Side-chain changes in a minibinder against alkaline shock protein 23

The starting design is a 63-residue minibinder that lays its fourth strand alongside a strand of its target, alkaline shock protein 23 from the Terrabacteria group.

Starting binder: PSNEEIFLAFAALSREDAIRTERIQESEDTVRYIFRYANGTWATLRGTWEGDEFRFELVFHIR

Target, possibly one domain of the full protein: MEENNIIDDYGSVKISEEVVAIIAGIAATDVPGVAGMSGGIAGGIAEILGRKNLSKGVKVEVGEKEAAIDLYIIVEYGARIPEVAWDIQDKVKSTVQEMTGLNVVEVNIHIQGVNFDKEIKKDSETK

Structure prediction before any mutation:
């Protein structure tokens, strides 16, 4: 609470870590190859968060004018993991900076699992 | 597929795009890969046995 008299704070005080987390979660799930945000691992199985809980898959640290964001993601089966991760980093960084004005200095993408419910030719080959 | 199979697939996919790869045997039960990419990002892939359970952690870092 030391810096409550903050920089032109009429809008920026409302830029809490939770708001950043919500923005980041929505941006991340919009990226092709992302199955959803991870709610953690229960019994060895990663859970995909519903839309009203996306921020629970995001960890944010907000400094004076900077943000560091950690995202916990489940990817679609068959996704090209590095490219998906880079797309998430770009989308989240740009969206958060655009909407909050914070300087996003770090985006880490934790890939916690794979969603196998992909439309791949999961072939029920006849016999 | 098992967590081990996913780990190996992640390692192969991450290495294919990397300009440099490091592998560190951290203990009998734990291995870590570091993949560095031309765009300045890097990834760490850690696999570990905890009892009967294999766990992995793949993290992509910017800057």
């Amino acid at each position: 609470m030391e810096e409550n008299n903050i920089i032109d704070d009429y809008g920026s005080v409302k830029i809490s870590e939770e708001v950043v987390a919500i923005i980041a979660g929505i941006a991340a799930t919009d990226v092709p190859g992302v199955a959803g945000m991870s709610g953690g691992i229960a019994g060895g199985i990663a859970e995909i968060l519903g839309r009203k809980n996306l921020s629970k898959g995001v960890k944010v640290e907000v400094g004076e004018k900077e943000a560091a964001i950690d995202l916990y993601i489940i990817v679609e089966y068959g996704a090209r993991i590095p490219e998906v991760a880079w797309d998430i980093q770009d989308k989240v960084k740009s969206t958060v900076q655009e909407m909050t004005g914070l300087n996003v200095v770090e985006v880490n993408i934790h890939i916690q699992g794979v969603n196998f419910d992909k439309e791949i030719k999961k072939d029920s080959e006849t016999k | 597929p098992s967590n081990e199979e996913i780990f190996l697939a992640f390692a192969a996919l991450s290495r294919e795009d990397a300009i440099r790869t490091e592998r560190i045997q951290e203990s009998e039960d734990t291995v870590r890969y570091i993949f560095r990419y031309a765009n300045g990002t890097w990834a760490t892939l850690r696999g570990t046995w905890e009892g009967d359970e294999f766990r992995f952690e793949l993290v992509f870092h910017i800057r």

Every structure and effect described here is computed, with each outcome decided by a prediction of the complex rather than by an experiment.

Binder L58 and F60 pair through backbone hydrogen bonds with target I111 and I109, and binder I62 continues the pairing with target V107. From the binder's first helix, F10 rests on target I81, I111 and V114, while binder P1 and I6 meet target F116. Binder Y37 and T41, on the second and third strands, lie against W86 in a target helix. Each variant is made from the incumbent, the best design so far, and compared with it. All changes are in the binder.

1. L58Q+F60H alters two residues of the fourth strand. L58 lies against target I111, and F60 sits among target I81, P82, A85, I109 and I111. The variant scores below the starting design, which stays the incumbent. It has no reliably modelled pose, so its contacts cannot be read. Polar side chains probably suit this nonpolar patch poorly, although the loss cannot be divided between the two changes.

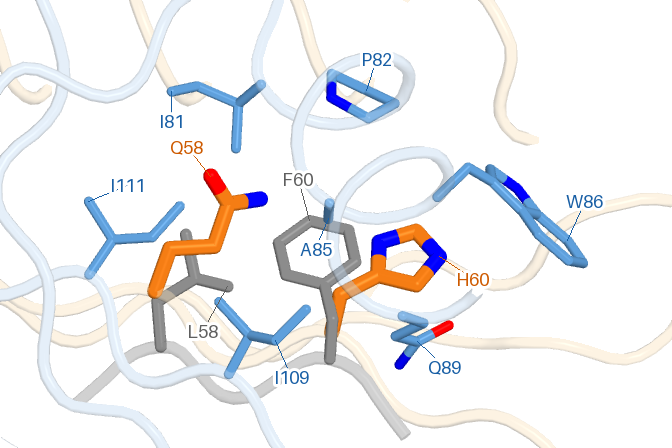
L58Q+F60H with target residues including I81, P82, A85, I109 and I111; in the close-ups, old side chains are gray, new ones orange and target residues blue. Only one of the repeated predictions is pictured each time, with dashes for its possible hydrogen bonds; the text counts only contacts that most of the models share.

2. I62N changes a loop residue that touches target Q89, E106 and V107 and pairs with the backbone of V107. The predicted effect is large and positive, and the variant becomes the incumbent. N62 keeps the same three neighbors and hydrogen-bonds to the backbone of target V107. Binder R63 now reaches target E106, while binder F60 stops packing against target I109. An amide plausibly fits this partly polar edge better than a hydrocarbon does, since it can bond to exposed backbone or to water.

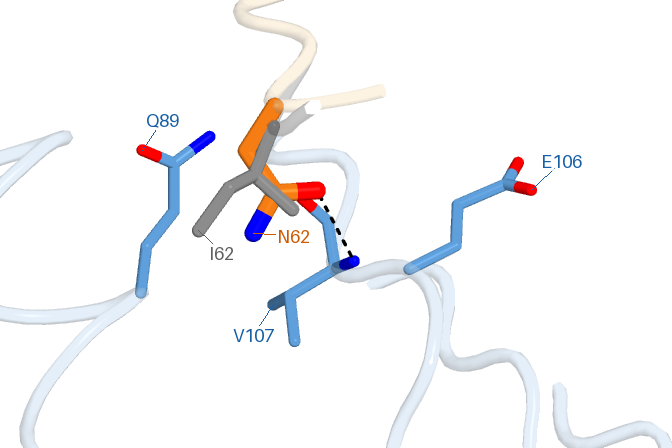
I62N beside target Q89, E106 and V107.

3. S14A+V59I combines a change in the first helix, where S14 only grazes target P82, with one in the fourth strand, where V59 rests on target H110. The pair is predicted to destabilize the complex and is not kept. Both new residues have the same neighbors as before, but binder N62 loses its contact with target Q89, and binder R63 its contact with target E106. This variant alone cannot say which change is responsible.

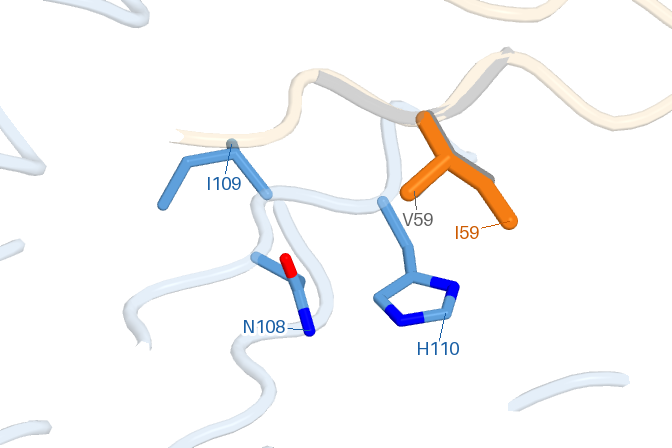
V59I with target N108, I109 and H110.

4. N39W places a large aromatic ring in a binder loop, where asparagine makes only light contact with target W86. It scores below the incumbent. W39 packs against target P82 and W86, and binder T41 gains a hydrogen bond to target Q89. However, binder Y37 and T41 both lose their packing on W86, and the hydrogen bond from T41 to that residue goes too. The new ring seems to displace an arrangement worth more than the contacts it adds.

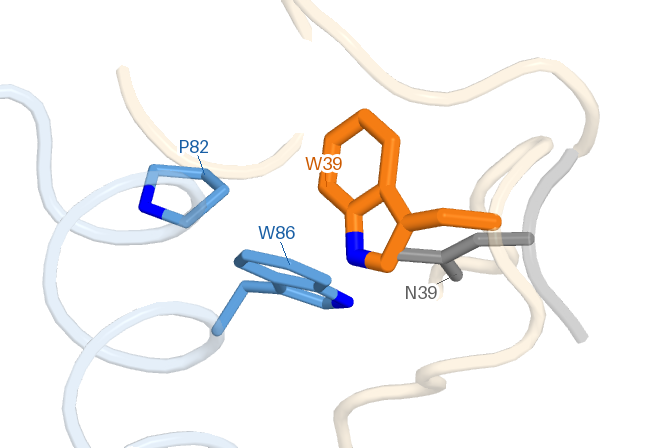
N39W next to target P82 and W86.

5. Y37Q replaces a tyrosine on the second strand that, in the incumbent, lies against target P82 and W86. The predicted effect is strongly negative. Q37 just brushes P82, and binder T41 again loses both its packing and its hydrogen bond with target W86. Proline and tryptophan offer ring faces that suit an aromatic partner, and a flexible glutamine probably cannot cover them or hold the neighboring contacts in place.

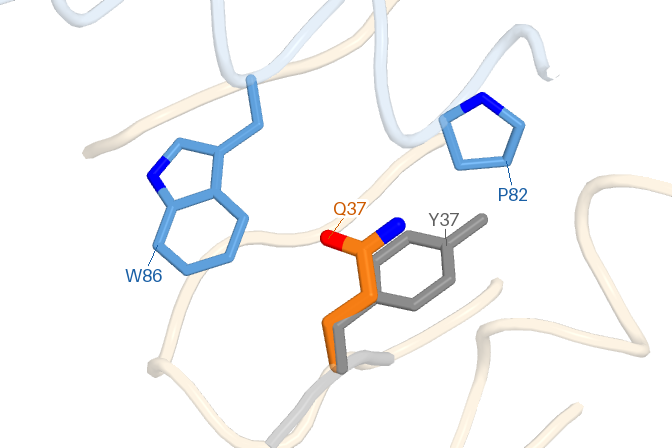
Y37Q with target P82 and W86.

6. V59I now appears alone, adding one carbon to the side chain that rests on target H110. The variant scores about level with the incumbent, so valine stays. I59 keeps the contact, as one might expect when two beta-branched residues are exchanged on a strand. This suggests that the loss in variant 3 comes from S14A, by itself or in combination, although the contacts at binder position 14 do not explain it.

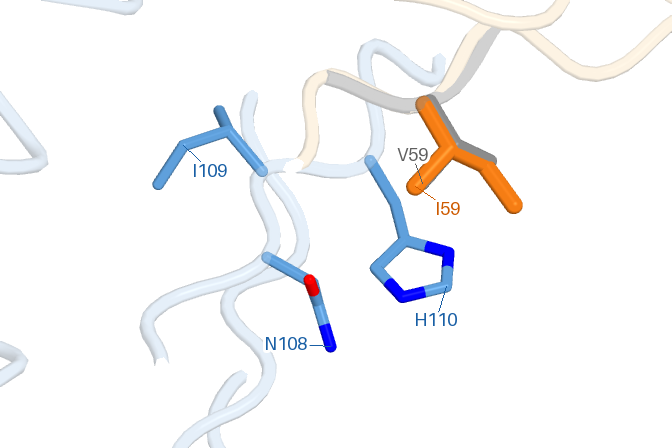
V59I beside target N108, I109 and H110.

7. Y37H puts a smaller, more polar ring in place of the tyrosine on target P82 and W86. It scores far below the incumbent. H37 still meets W86 but no longer packs on P82. In the first helix, binder F10 loses target G113 and binder L13 loses target I81, while binder D17 trades its closeness to target E83 for a salt bridge with target R80. Taken with Y37Q, this suggests that the site needs the broad ring of tyrosine, and that touching W86 is not sufficient.

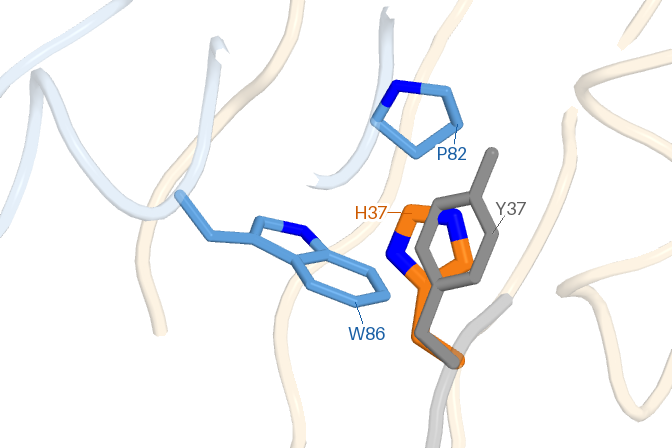
Y37H with target P82 and W86.

8. R55V+F56M changes two residues early in the fourth strand. Binder R55 makes marginal contact with target I41, and binder F56 with target I111 and Q112. Together the changes have a negative predicted effect, and the incumbent stands. Neither new side chain keeps a lasting contact with the target, and binder R63 comes away from target E106. The old residues may help to seat the strand, but their slight contacts explain little and neither change is isolated.

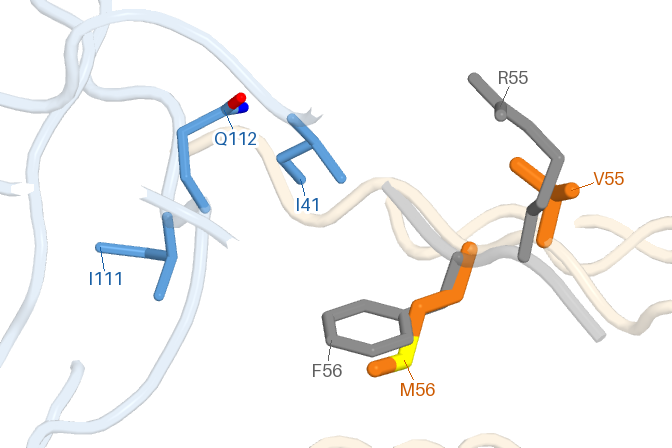
R55V+F56M with target I41, I111 and Q112.

9. F10S puts a small polar residue in the first helix, where phenylalanine spans target I81, I111, G113 and V114. The change is predicted to destabilize the complex greatly. S10 retains only a glancing contact with I81. The likely cause is the loss of buried nonpolar surface: the phenyl ring bridges the target's helix and strand, and serine is too short to fill that space.

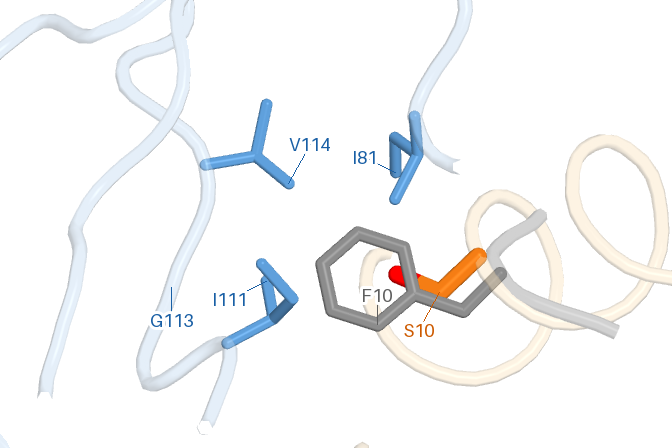
F10S among target I81, I111, G113 and V114.

10. D17Y replaces an aspartate of the first helix that sits near target E83, another negative charge. The variant scores above the incumbent and takes its place. Y17 hydrogen-bonds to target R80 and E83 and packs against both, as well as against target P82 and W86. Two contacts lapse, binder F10 with target G113 and binder Y37 with target P82. The gain probably combines relief of charge repulsion with a ring that covers this surface and a hydroxyl that can both give and accept hydrogen bonds.

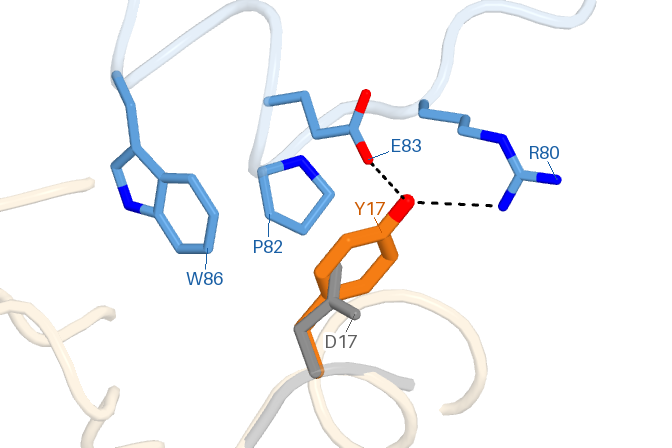
D17Y with target R80, P82, E83 and W86.

11. E50V swaps a charged residue for a nonpolar one on the third strand, at a site with no persistent target contact. The predicted effect is essentially neutral, and glutamate is retained. V50 does not engage the target either. Valine generally favors strands, but that preference apparently offers the interface nothing here.

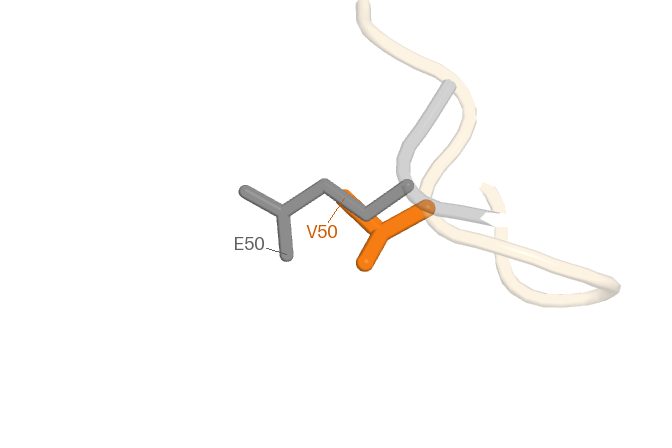
E50V, with no target residue near enough to be drawn.

12. F60D introduces a carboxylate where phenylalanine sits among target I81, P82, A85 and I111, with its backbone bonded to target Q89 and I109. The variant scores far below the incumbent. As in variant 1, the binder cannot be placed with confidence. Burying a charge among nonpolar groups is costly, and losing the ring probably leaves a gap as well. This single change shows that binder position 60 is sensitive, while leaving the effect of L58Q unresolved.

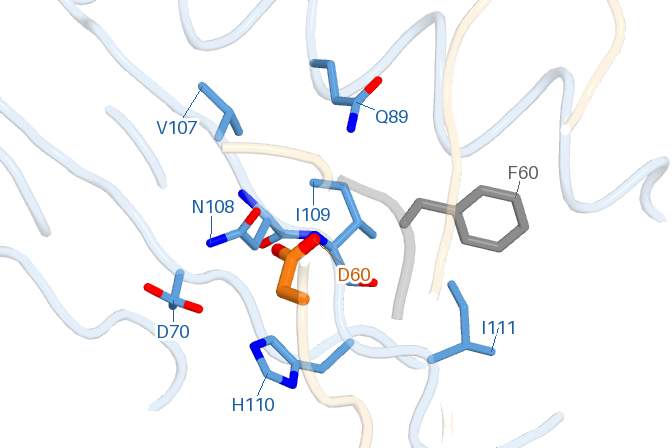
F60D laid onto the earlier design's pose, with target residues including Q89, I109 and I111.

13. S14R brings a long, positively charged side chain to the helix position that grazes target P82. A large negative effect is predicted. R14 packs against P82, and no other contact is seen to change, so the contacts do not account for the result. One possibility is that the charge is poorly accommodated beside a nonpolar patch and not far from target R80.

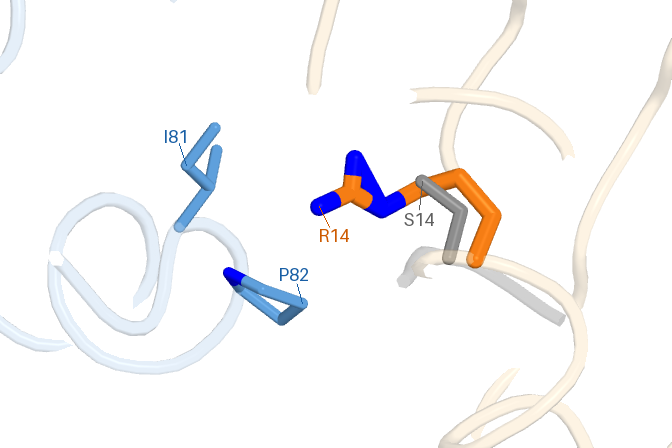
S14R near target I81 and P82.

14. S14M puts a long but uncharged side chain at the same position, on the fringe of target P82. It scores about the same as the incumbent, and serine stays. M14 packs against target I81 and P82, while the backbone of binder F60 loses its hydrogen bond to target Q89, so gain and loss may cancel. Methionine is tolerated where arginine is not, and the much smaller alanine is under suspicion, so size alone does not seem to govern this site.

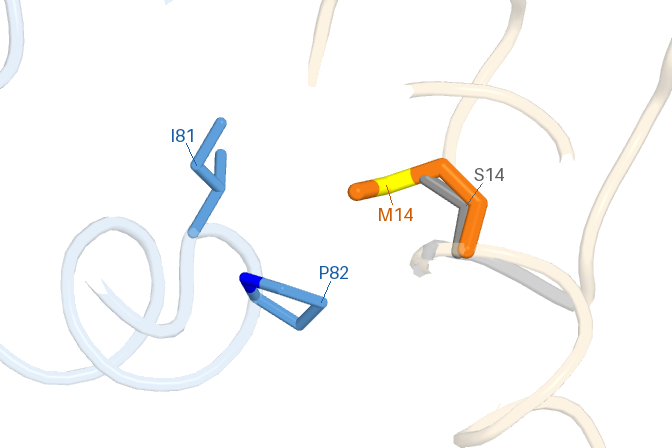
S14M near target I81 and P82.

15. P1Y changes the binder's first residue, which lies against target F116. The predicted stability of the complex is about unchanged, and the variant is not carried forward. Y1 also rests on F116, and binder R63 picks up a contact with target V105. A chain end is often mobile, which may be why either ring serves equally well.

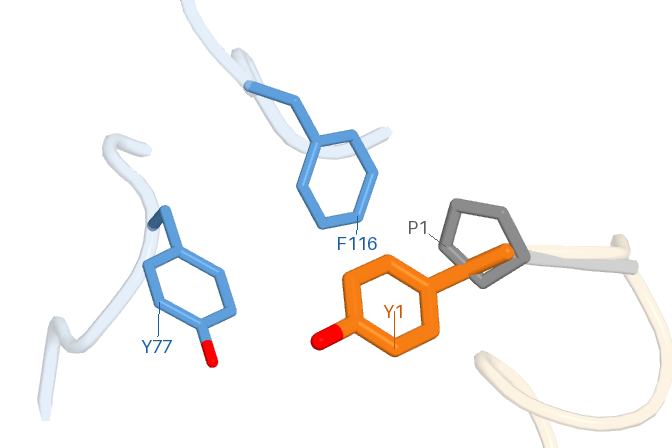
P1Y with target Y77 and F116.

16. L8E+F56Y alters a residue of the first helix that has no steady contact with the target, and a residue of the fourth strand that lightly touches target I111. The pair is predicted to stabilize the complex, and both changes are kept. E8 remains away from the target, while Y56 skims target I111, Q112 and G113. Glutamate may suit an exposed helix face, and tyrosine keeps a ring while adding a polar tip at the rim. These faint contacts do not settle the reason, and neither change can be credited alone.

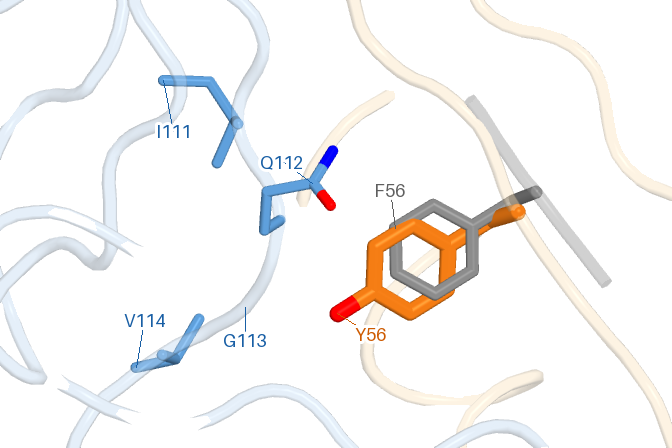
F56Y with target I111, Q112, G113 and V114.

The best design overall is variant 16, which carries L8E+D17Y+F56Y+I62N. It scores far above the starting design, and its interface is predicted with confidence.

Final binder: PSNEEIFEAFAALSREYAIRTERIQESEDTVRYIFRYANGTWATLRGTWEGDEFRYELVFHNR

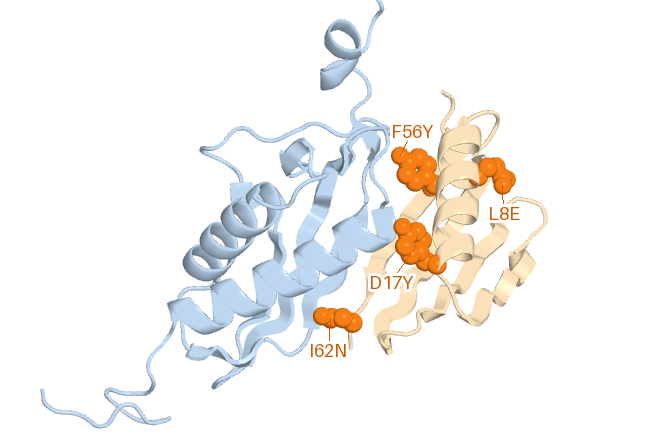
The whole final complex, with the target pale blue, the binder pale orange and the side chains that differ from the start shown as orange spheres.

Against this target, the predictions favor a paired strand with large nonpolar side chains beside it. Binder L58 and F60 supply the backbone bonds to target I111 and I109, and the rings of binder F10 and F60 cover the patch around target I81 and I111. Binder L13 adds packing on target R80, I81 and P82. Target W86 is best served by tyrosine at binder position 37, together with the hydrogen bond from binder T41.

Around that core, the predictions favor side chains that can form hydrogen bonds: tyrosine at binder position 17, facing target R80 and E83, and asparagine at binder position 62, by the backbone of target V107. The final model also has salt bridges from binder E16 to target R80 and from binder R63 to target E106, though no variant tests them directly. Binder E8 and Y56 are favored as a pair, and positions 1, 50 and 59 tolerate the replacements tried without gain.

In the binder, the predictions argue against a small polar residue at 10, a charge at 60, polar residues at 58 and 60 together, glutamine or histidine at 37, and arginine at 14. They also disfavor tryptophan at 39, where added contacts come at the expense of those already made with target W86.